# Fitting a nanobody to a Streptomyces ANTAR protein

A tyrosine projects from a helix of the target, an ANTAR domain-containing protein from Streptomyces, with an arginine about one turn away on either side. A second helix and nearby loops complete the site. The binder is a nanobody. Nothing here is tested at the bench: all structures and effects on binding are a model's predictions.

Target sequence: MRPPRPEAARLAYYLARHHDGPGSVAAACRAALQAPCSVGLTLAADAALARRISLCCDGPLADTGETLQINLGEGPCVQALQQHASVLADDLADLGTTRLWPLFAGEAQVRGIHAAFALPAASHPRFADRAGIVLSLYRDRSGPLSPADQHTARIHLEAAQLLLQAACTSAPEDDPPFLHFTPPQAVVHQAVGVIIQRHHLSADHALDRLRAHAHSRGIDLSDLAHAVVHEGLTLPD

Starting nanobody: QVQLVESGGGLVQAGGSLRLSCAASGSLSGVLGMGWYRQAPGKQRELVAAIYSDGDTLYADSVKGRFTLSRDNAKNTVYLQMNSLKPEDTAVYYCNVLKDEFYWGQGTQVTVSS

The predicted pose of the binder on its target:
């Protein structure tokens, strides 16, 4: 595996100054792109690609694009991981481009997504091919991703890989952490989903409810989210 | 292969100071950055301070203004001056080098008593 680019290393250190680490990547990438895109970052937590976790999202199309790919089990993210190469679908209406994931292409277009781009990162050499990440870009219009924006996306993907590696090697002799990694920001997104379903709320209202409860109890938002997702905690009312 | 040796940790009262040192050796061509991370019990490892290959420095928000990172290029050594220490600074402090991947030292304990 070749060494990271100096730009990616600088970005990784810069983003690491914040508490959220890898959870900051989608917003940072979206802000740096020239063309308006929504950005998602997905962790593939096993070699079979059966468990994929949204680590962060930014922009109006990102939650939709990430959720569709996870729920449908197909899409540019899965293809990019399987072929170990970027998938650059500049027009979701093109049947040749979308041949391997026609359900995603159809559902995404109904929801305003007309182009999608998925850039995979290779697994860390120490942990074999047990986990990988994909940086996904979504656009509300067809058209190619420019060379400049492809470069920007690759820099943020490499920074995300570095951030994940630093977060996951928190003790030198611990187990390979990728098998059980759930970053704090990803678990907040999962908890929002649980609250939406249980309380029939919008995503914004569900997040507000979660934040309000964390504040009233004086507990960390991600710890509360973990309890909601993994420990069966239900919010009042 | 990069090898890192930390020193300077210990027990100190709140408001006190400590100076950590990290000496790097081995294959150091292509280093992109050096710095310090810390890990408190039950928490993930977090950045404290870093210095890029061009000499520019970066600090975590929680330590900015209290901690100062410096580098001696001739000795391949970075120093972390920690002032106005708080109990929440208690952690194992790890030196790091980023080259083709992150390289870590064994860590040095810093304990800040109230």
């Amino acid at each position: 595996m070749r060494p990271p680019r100096p730009e990616a290393a600088r970005l990784a250190y810069y983003l690491a100054r914040h508490h959220d680490g890898p959870g900051s990547v989608a917003a940072a990438c979206r802000a740096a792109l020239q063309a308006p895109c929504s950005v998602g970052l997905t962790l593939a937590a096993d070699a079979a690609l059966a468990r994929r976790i949204s680590l962060c999202c930014d922009g109006p199309l990102a939650d939709t694009g990430e959720t569709l790919q996870i729920n449908l089990g197909e899409g540019p993210c899965v293809q990019a991981l399987q072929q170990h190469a970027s998938v650059l679908a500049d027009d979701l209406a093109d049947l040749g481009t979308t041949r391997l994931w026609p359900l995603f292409a159809g559902e995404a277009q109904v929801r305003g997504i007309h182009a999608a781009f998925a850039l995979p990162a290779a697994s860390h050499p120490r942990f074999a091919d047990r986990a990988g990440i994909v940086l996904s870009l979504y656009r509300d219009r067809s058209g190619p991703l420019s060379p400049a924006d492809q470069h920007t996306a690759r820099i943020h993907l490499e920074a995300a890989q570095l951030l994940l590696q630093a977060a996951c090697t928190s003790a030198p002799e611990d187990d390979p952490p990728f098998l059980h990694f759930t970053p704090p920001q990803a678990v907040v997104h999962q908890a929002v989903g649980v609250i939406i379903q249980r309380h029939h709320l919008s995503a914004d209202h569900a997040l507000d409810r979660l934040r309000a409860h964390a504040h009233s109890r004086g507990i960390d938002l991600s710890d509360l989210a973990h309890a909601v997702v993994h420990e069966g905690l239900t919010l009042p009312d | 292969q990069v090898q890192l040796v930390e020193s300077g940790g210990g027990l100190v009262q709140a408001g006190g100071s400590l100076r950590l040192s990290c000496a790097a050796s081995g294959s150091l061509s292509g280093v992109l950055g050096m710095g310090w991370y810390r890990q408190a019990p039950g928490k993930q490892r977090e950045l404290v301070a870093a210095i890029y290959s061009d000499g520019d420095t970066l600090y975590a928000d929680s330590v900015k203004g209290r901690f100062t990172l410096s580098r001696d290029n001739a000795k391949n050594t970075v120093y972390l001056q920690m002032n106005s220490l708080k109990p929440e600074d208690t952690a194992v402090y790890y030196c790091n080098v980023l080259k083709d991947e992150f390289y870590w030292g064994q860590g040095t304990q810093v304990t800040v008593s109230s």

Numbering runs sequentially along each chain, not by an antibody scheme. At the start, target Tyr13 touches binder Leu47 in the framework, Ala50, Tyr52 and Leu58 in the CDR2 loop, and Asn96, Leu98 and Phe102 in CDR3. Binder Asp54 and Asp56 form salt bridges with target Arg10, and binder Asp61 forms one with target Arg17.

Each step mutates the incumbent, the best binder so far, and is judged against it.

## Step 1: Leu98→Tyr

Problem: Does Leu98→Tyr in CDR3 confer improved recognition of the target?

Solution: No, predicted recognition worsens sharply. Binder Leu98 lies against target Ala9, Tyr13 and Leu162, between the two helices. With tyrosine, the model cannot place the nanobody reliably, perhaps because this nonpolar space has no room for a ring and hydroxyl. Leucine stays.

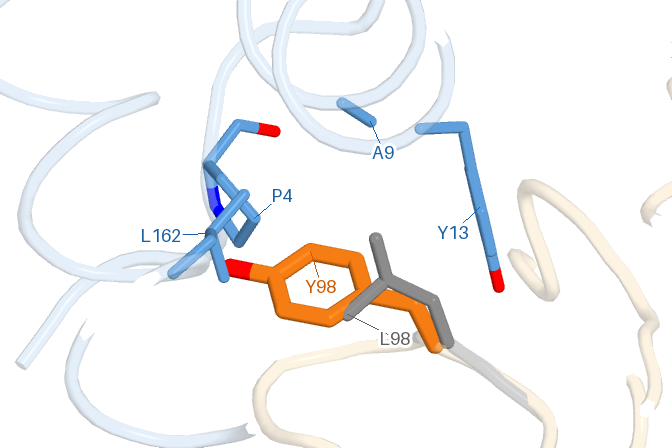
Leu98→Tyr is overlaid on the earlier pose, with the old side chain gray, the new one orange, and target Pro4, Ala9, Tyr13 and Leu162 blue. Each close-up shows one of several predicted models, with close polar atoms joined by dashes; the description keeps to bonds found in a majority of the models.

## Step 2: Glu101→Leu

Problem: The Glu101→Leu variant and the incumbent bind the target about equally. True or false?

Solution: True, the predictions are about equal. In CDR3, glutamate's hydrogen bond to target His124 gives way to leucine's packing against target Pro125 and Gln165. The backbone of binder Phe102 also gains a hydrogen bond to that glutamine. Gains and losses may cancel, and the mutation is not kept.

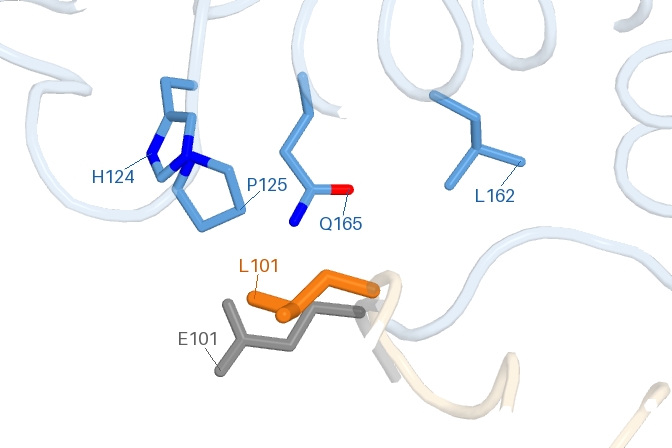
Glu101→Leu is shown with target His124, Pro125, Leu162 and Gln165.

## Step 3: Leu58→Phe, Asp100→Pro, Glu101→Leu

Problem: Do Leu58→Phe, Asp100→Pro and Glu101→Leu together reduce affinity?

Solution: Yes, predicted affinity falls steeply, and all are dropped. Binder Leu58 normally rests on target Tyr13, Tyr14 and Arg17, and binder Asp100 on target Pro3, but the variant has no dependable binding geometry. Since Glu101→Leu alone is neutral, suspicion falls on phenylalanine's bulk or proline's constraint on the CDR3 backbone, though neither is isolated.

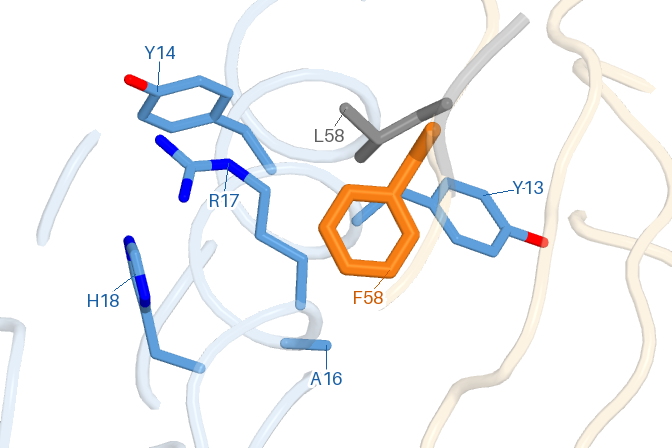
Leu58→Phe is overlaid on the earlier pose beside target Tyr13, Tyr14 and Arg17.

## Step 4: Leu58→Ile

Problem: Is binding better after Leu58→Ile in CDR2, or not?

Solution: Better, yes, according to the model, and this becomes the incumbent. Isoleucine touches the same target residues as leucine: Tyr13, Tyr14 and Arg17. Elsewhere, hydrogen bonds appear from binder Gln44 to the backbone of target Thr182 and from binder Asp61 to target His18, while binder Leu47 leaves target Arg17. Branching closer to the backbone may let the nanobody settle differently against the helix.

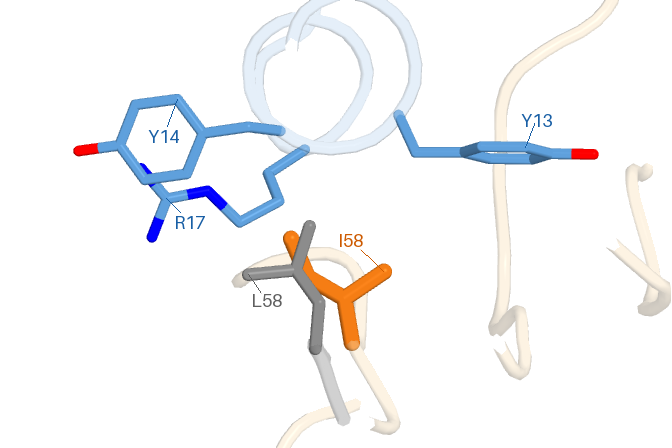
Leu58→Ile is shown with target Tyr13, Tyr14 and Arg17.

## Step 5: Asp100→Val

Problem: Would you assess whether Asp100→Val makes this a better or a worse binder?

Solution: A far worse binder, by prediction. In the incumbent, this CDR3 aspartate lies against target Met1; with valine, no trustworthy complex emerges. That contact does little to explain so large a loss. Aspartate stays.

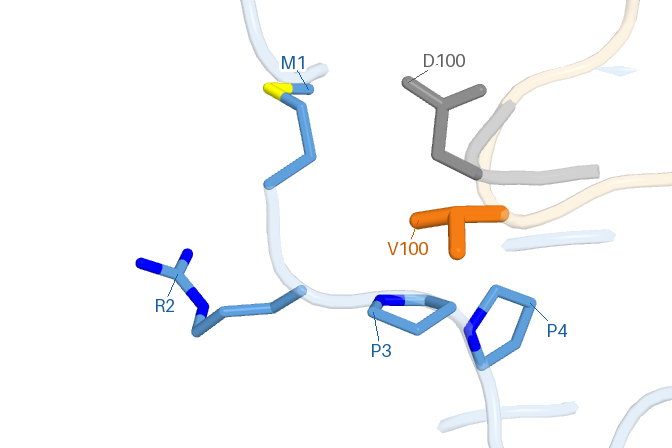
Asp100→Val is overlaid on the earlier pose near target Met1, Arg2, Pro3 and Pro4.

## Step 6: Ile58→Tyr

Problem: Does Ile58→Tyr give improved recognition of the target?

Solution: No, computed recognition is much poorer, so isoleucine remains. It fits against target Tyr13, Tyr14 and Arg17, whereas the tyrosine variant finds no convincing placement. Together with the phenylalanine combination in step 3, this suggests that an aromatic ring is too bulky here.

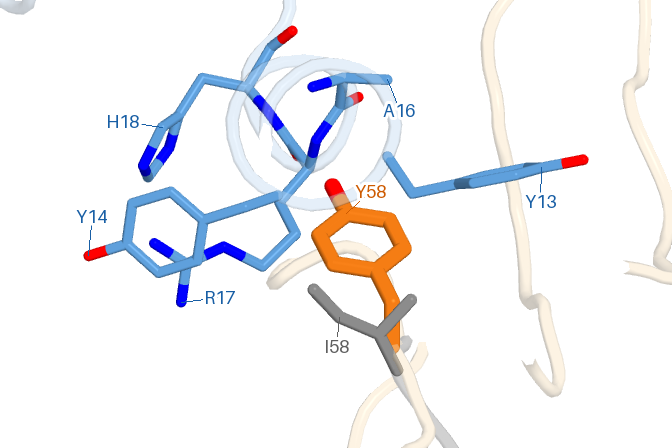
Ile58→Tyr is overlaid on the earlier pose beside target Tyr13, Tyr14 and Arg17.

## Step 7: Tyr52→Leu

Problem: The Tyr52→Leu variant and the incumbent bind about equally. True or false?

Solution: False; the variant is predicted to bind better and takes over. This CDR2 position loses its hydrogen bond to the backbone of target Arg10 but still presses against that arginine and target Tyr13. Target His19 gains a hydrogen bond with the backbone of binder Leu47 and contact with binder Ala60. A smaller side chain may allow a fit worth more than the lost bond.

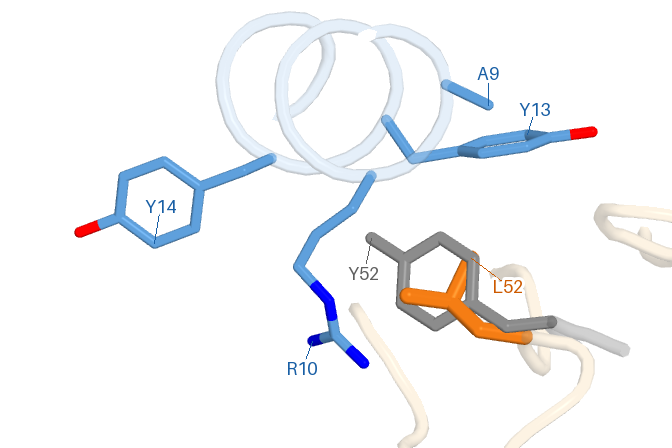
Tyr52→Leu is shown with target Ala9, Arg10, Tyr13 and Tyr14.

## Step 8: Asp100→Tyr

Problem: Does Asp100→Tyr reduce the binder's affinity?

Solution: No, modelled affinity seems steady, and the incumbent stands. Aspartate now touches target Pro3, while tyrosine reaches both that proline and target Met1 without evident benefit. The negative charge appears dispensable, so valine's trouble may instead lie in its branching next to the loop backbone.

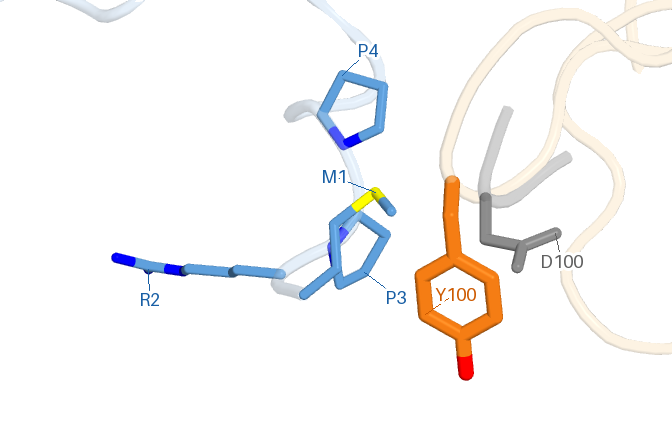
Asp100→Tyr is shown with target Met1, Arg2, Pro3 and Pro4.

## Step 9: Asp54→Ile

Problem: Is binding better after Asp54→Ile in CDR2, or not?

Solution: It is not; predicted binding is far worse. The mutation removes a salt bridge to target Arg10, and the nanobody's position becomes uncertain. Isoleucine cannot pair with a positive charge, and binder Asp56 apparently does not compensate. Aspartate is retained.

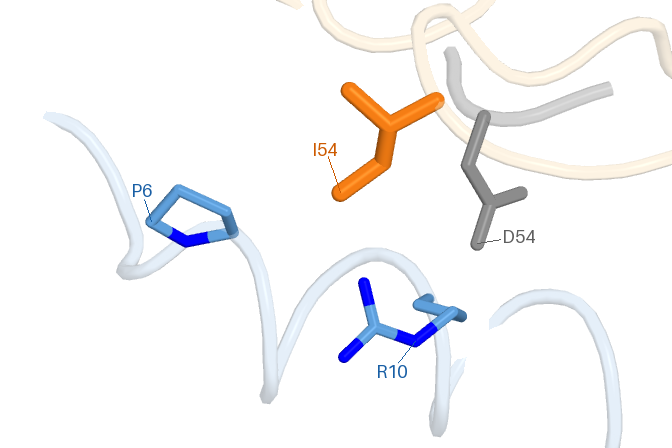
Asp54→Ile is shown with target Pro6 and Arg10.

## Step 10: Ala50→Arg, Asp54→Gly, Ile58→Val

Problem: Could you judge whether Ala50→Arg, Asp54→Gly and Ile58→Val make a better or a worse binder?

Solution: A much worse one in the model, so none is kept. No reliable arrangement is found. Arginine may crowd target Tyr13, which binder Ala50 touches; glycine removes a salt bridge to target Arg10; and valine offers the helix less surface than isoleucine. Their shares of the loss cannot be separated.

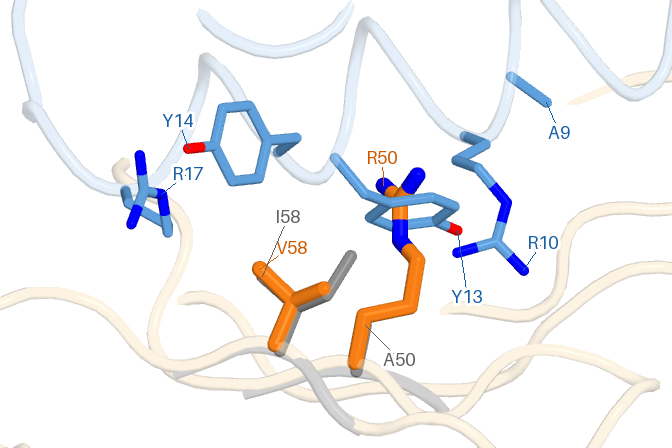
Ile58→Val and Ala50→Arg are overlaid on the earlier pose near target Arg10, Tyr13, Tyr14 and Arg17.

## Step 11: Ala50→Asn, Asp54→Trp, Asp56→Trp

Problem: Do Ala50→Asn, Asp54→Trp and Asp56→Trp confer improved recognition?

Solution: No, predicted recognition deteriorates greatly, and the incumbent holds. Both acidic partners of target Arg10 become large neutral rings, a polar amide replaces the methyl beside target Tyr13, and the model settles on no clear complex. Lost charge pairing is a plausible cause, though not an isolated one.

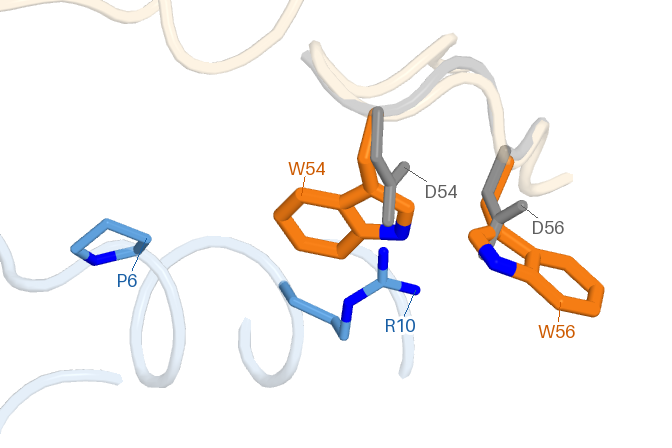
Asp54→Trp and Asp56→Trp are overlaid on the earlier pose near target Pro6 and Arg10.

## Step 12: Leu28→Ile, Leu32→Phe, Gly33→Ala

Problem: A variant with Leu28→Ile, Leu32→Phe and Gly33→Ala in CDR1 binds about as well as the incumbent. True or false?

Solution: False; its computed binding is better, and all three mutations carry forward. Binder Leu32 touches target Pro4, Pro6 and Ala9, whereas phenylalanine covers target Pro6, Ala9, Arg10 and Tyr13. Alanine at 33 sets a methyl against that tyrosine, which glycine only grazes. Position 28 makes no lasting contact either way.

Binder Arg45 gains hydrogen bonds to the backbone of target Ala166 and Ala167 and rests against the latter. Meanwhile, binder Leu98 loses its packing with target Ala9, as does binder Asp100 with target Pro3. Fuller enclosure of the target's tyrosine may explain the gain, but the credit belongs to the set.

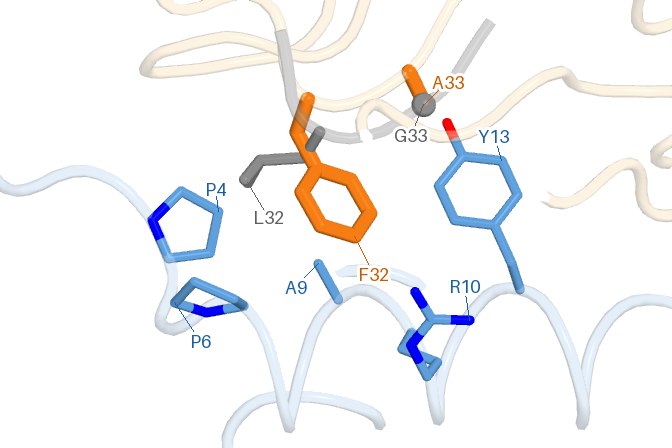
Leu32→Phe and Gly33→Ala are shown with target Pro4, Pro6, Ala9, Arg10 and Tyr13.

## Step 13: Ser29→Glu, Leu52→Phe, Glu101→Gly

Problem: Do Ser29→Glu, Leu52→Phe and Glu101→Gly reduce affinity?

Solution: Yes, predicted affinity decreases, and the set is discarded. Binder positions 29 and 101 have little or no target contact before or after, and position 52 still meets target Arg10 and Tyr13. However, binder Phe32 loses that tyrosine, and binder Arg45 loses its hold on target Ala167. A ring at 52 may displace its neighbours, consistent with step 7, although the other mutations could contribute.

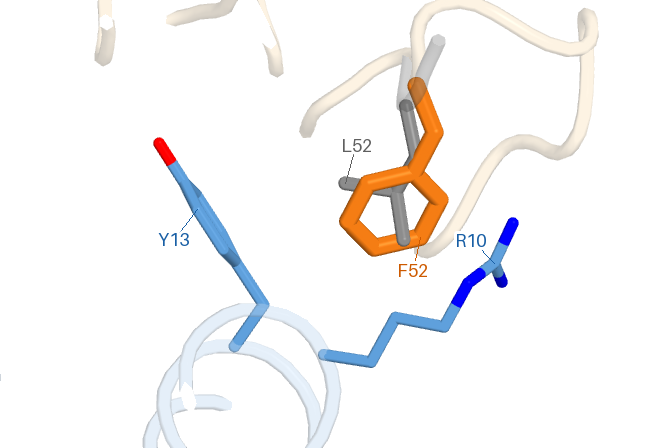
Leu52→Phe is shown with target Arg10 and Tyr13.

## Step 14: Tyr59→Thr

Problem: Is binding better after Tyr59→Thr in CDR2, or not?

Solution: Not better; the prediction is essentially unchanged. Either side chain only brushes target Arg17, which probably explains why removing the ring matters so little. Tyrosine stays.

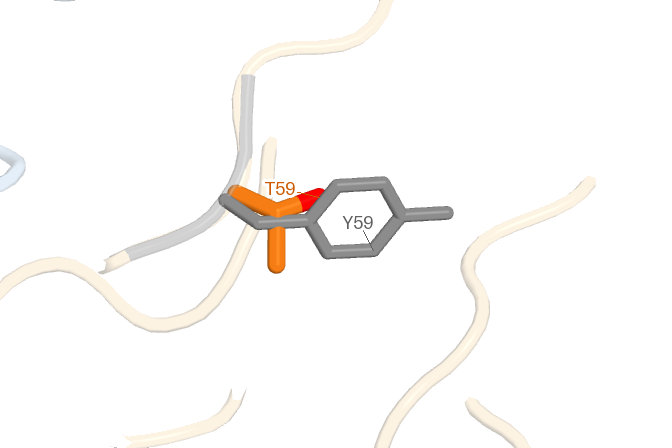
Tyr59→Thr is shown with the old binder overlaid on the new pose and no target residue close enough to draw.

## Step 15: Phe102→Tyr

Problem: Would you say Phe102→Tyr in CDR3 makes a better or a worse binder?

Solution: Neither; expected binding stays comparable, and phenylalanine remains. Both rings lie against target Leu162, Gln165 and Ala166. The hydroxyl adds a hydrogen bond to that leucine's backbone, which may only repay the cost of shedding water.

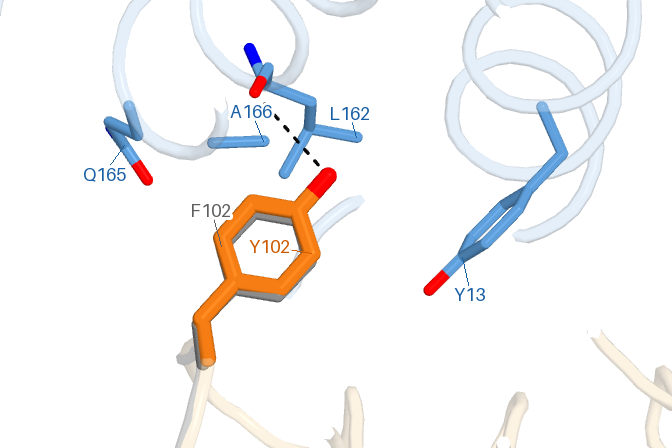
Phe102→Tyr is shown with target Tyr13, Leu162, Gln165 and Ala166.

## Step 16: Asp100→Asn

Problem: Does Asp100→Asn confer improved recognition of the target?

Solution: No; predicted recognition is about the same, and the mutation is not adopted. Both side chains merely skim target Met1 through Pro4, although binder Glu101 gains packing against that methionine. Again, charge at position 100 seems unimportant.

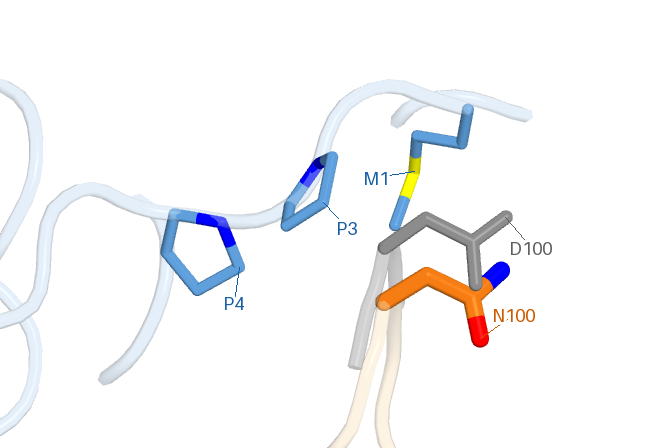
Asp100→Asn is shown with target Met1, Pro3 and Pro4.

## What this target wants

The best design comes from step 12 and carries Leu28→Ile, Leu32→Phe, Gly33→Ala, Tyr52→Leu and Leu58→Ile. It is predicted to bind far better than the starting nanobody, with a confidently modelled interface.

Final nanobody: QVQLVESGGGLVQAGGSLRLSCAASGSISGVFAMGWYRQAPGKQRELVAAILSDGDTIYADSVKGRFTLSRDNAKNTVYLQMNSLKPEDTAVYYCNVLKDEFYWGQGTQVTVSS

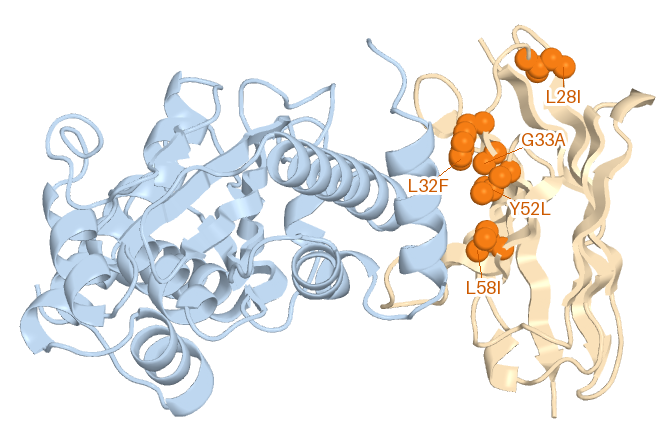
The final complex shows the target in pale blue, the binder in pale orange, and side chains that differ from the start as orange spheres.

The predictions favor a close nonpolar shell around target Tyr13: binder Phe32, small alanines at 33 and 50, leucines at 47, 52 and 98, and isoleucine at 58. They also favor acidic partners for target Arg10 at binder positions 54 and 56, with direct evidence only for 54. Around target Ala166, the binder supplies aromatic Tyr37, Phe102 and Trp104, along with hydrogen bonds from Arg45, while binder Asp61 holds target Arg17 and His18.

Binder positions 59, 100, 101 and 102 tolerate some substitutions, but an added contact need not improve predicted binding. The predictions argue against tyrosine at 58 or 98, valine at 100 and giving up the aspartate at 54, and they prefer leucine to an aromatic ring at 52.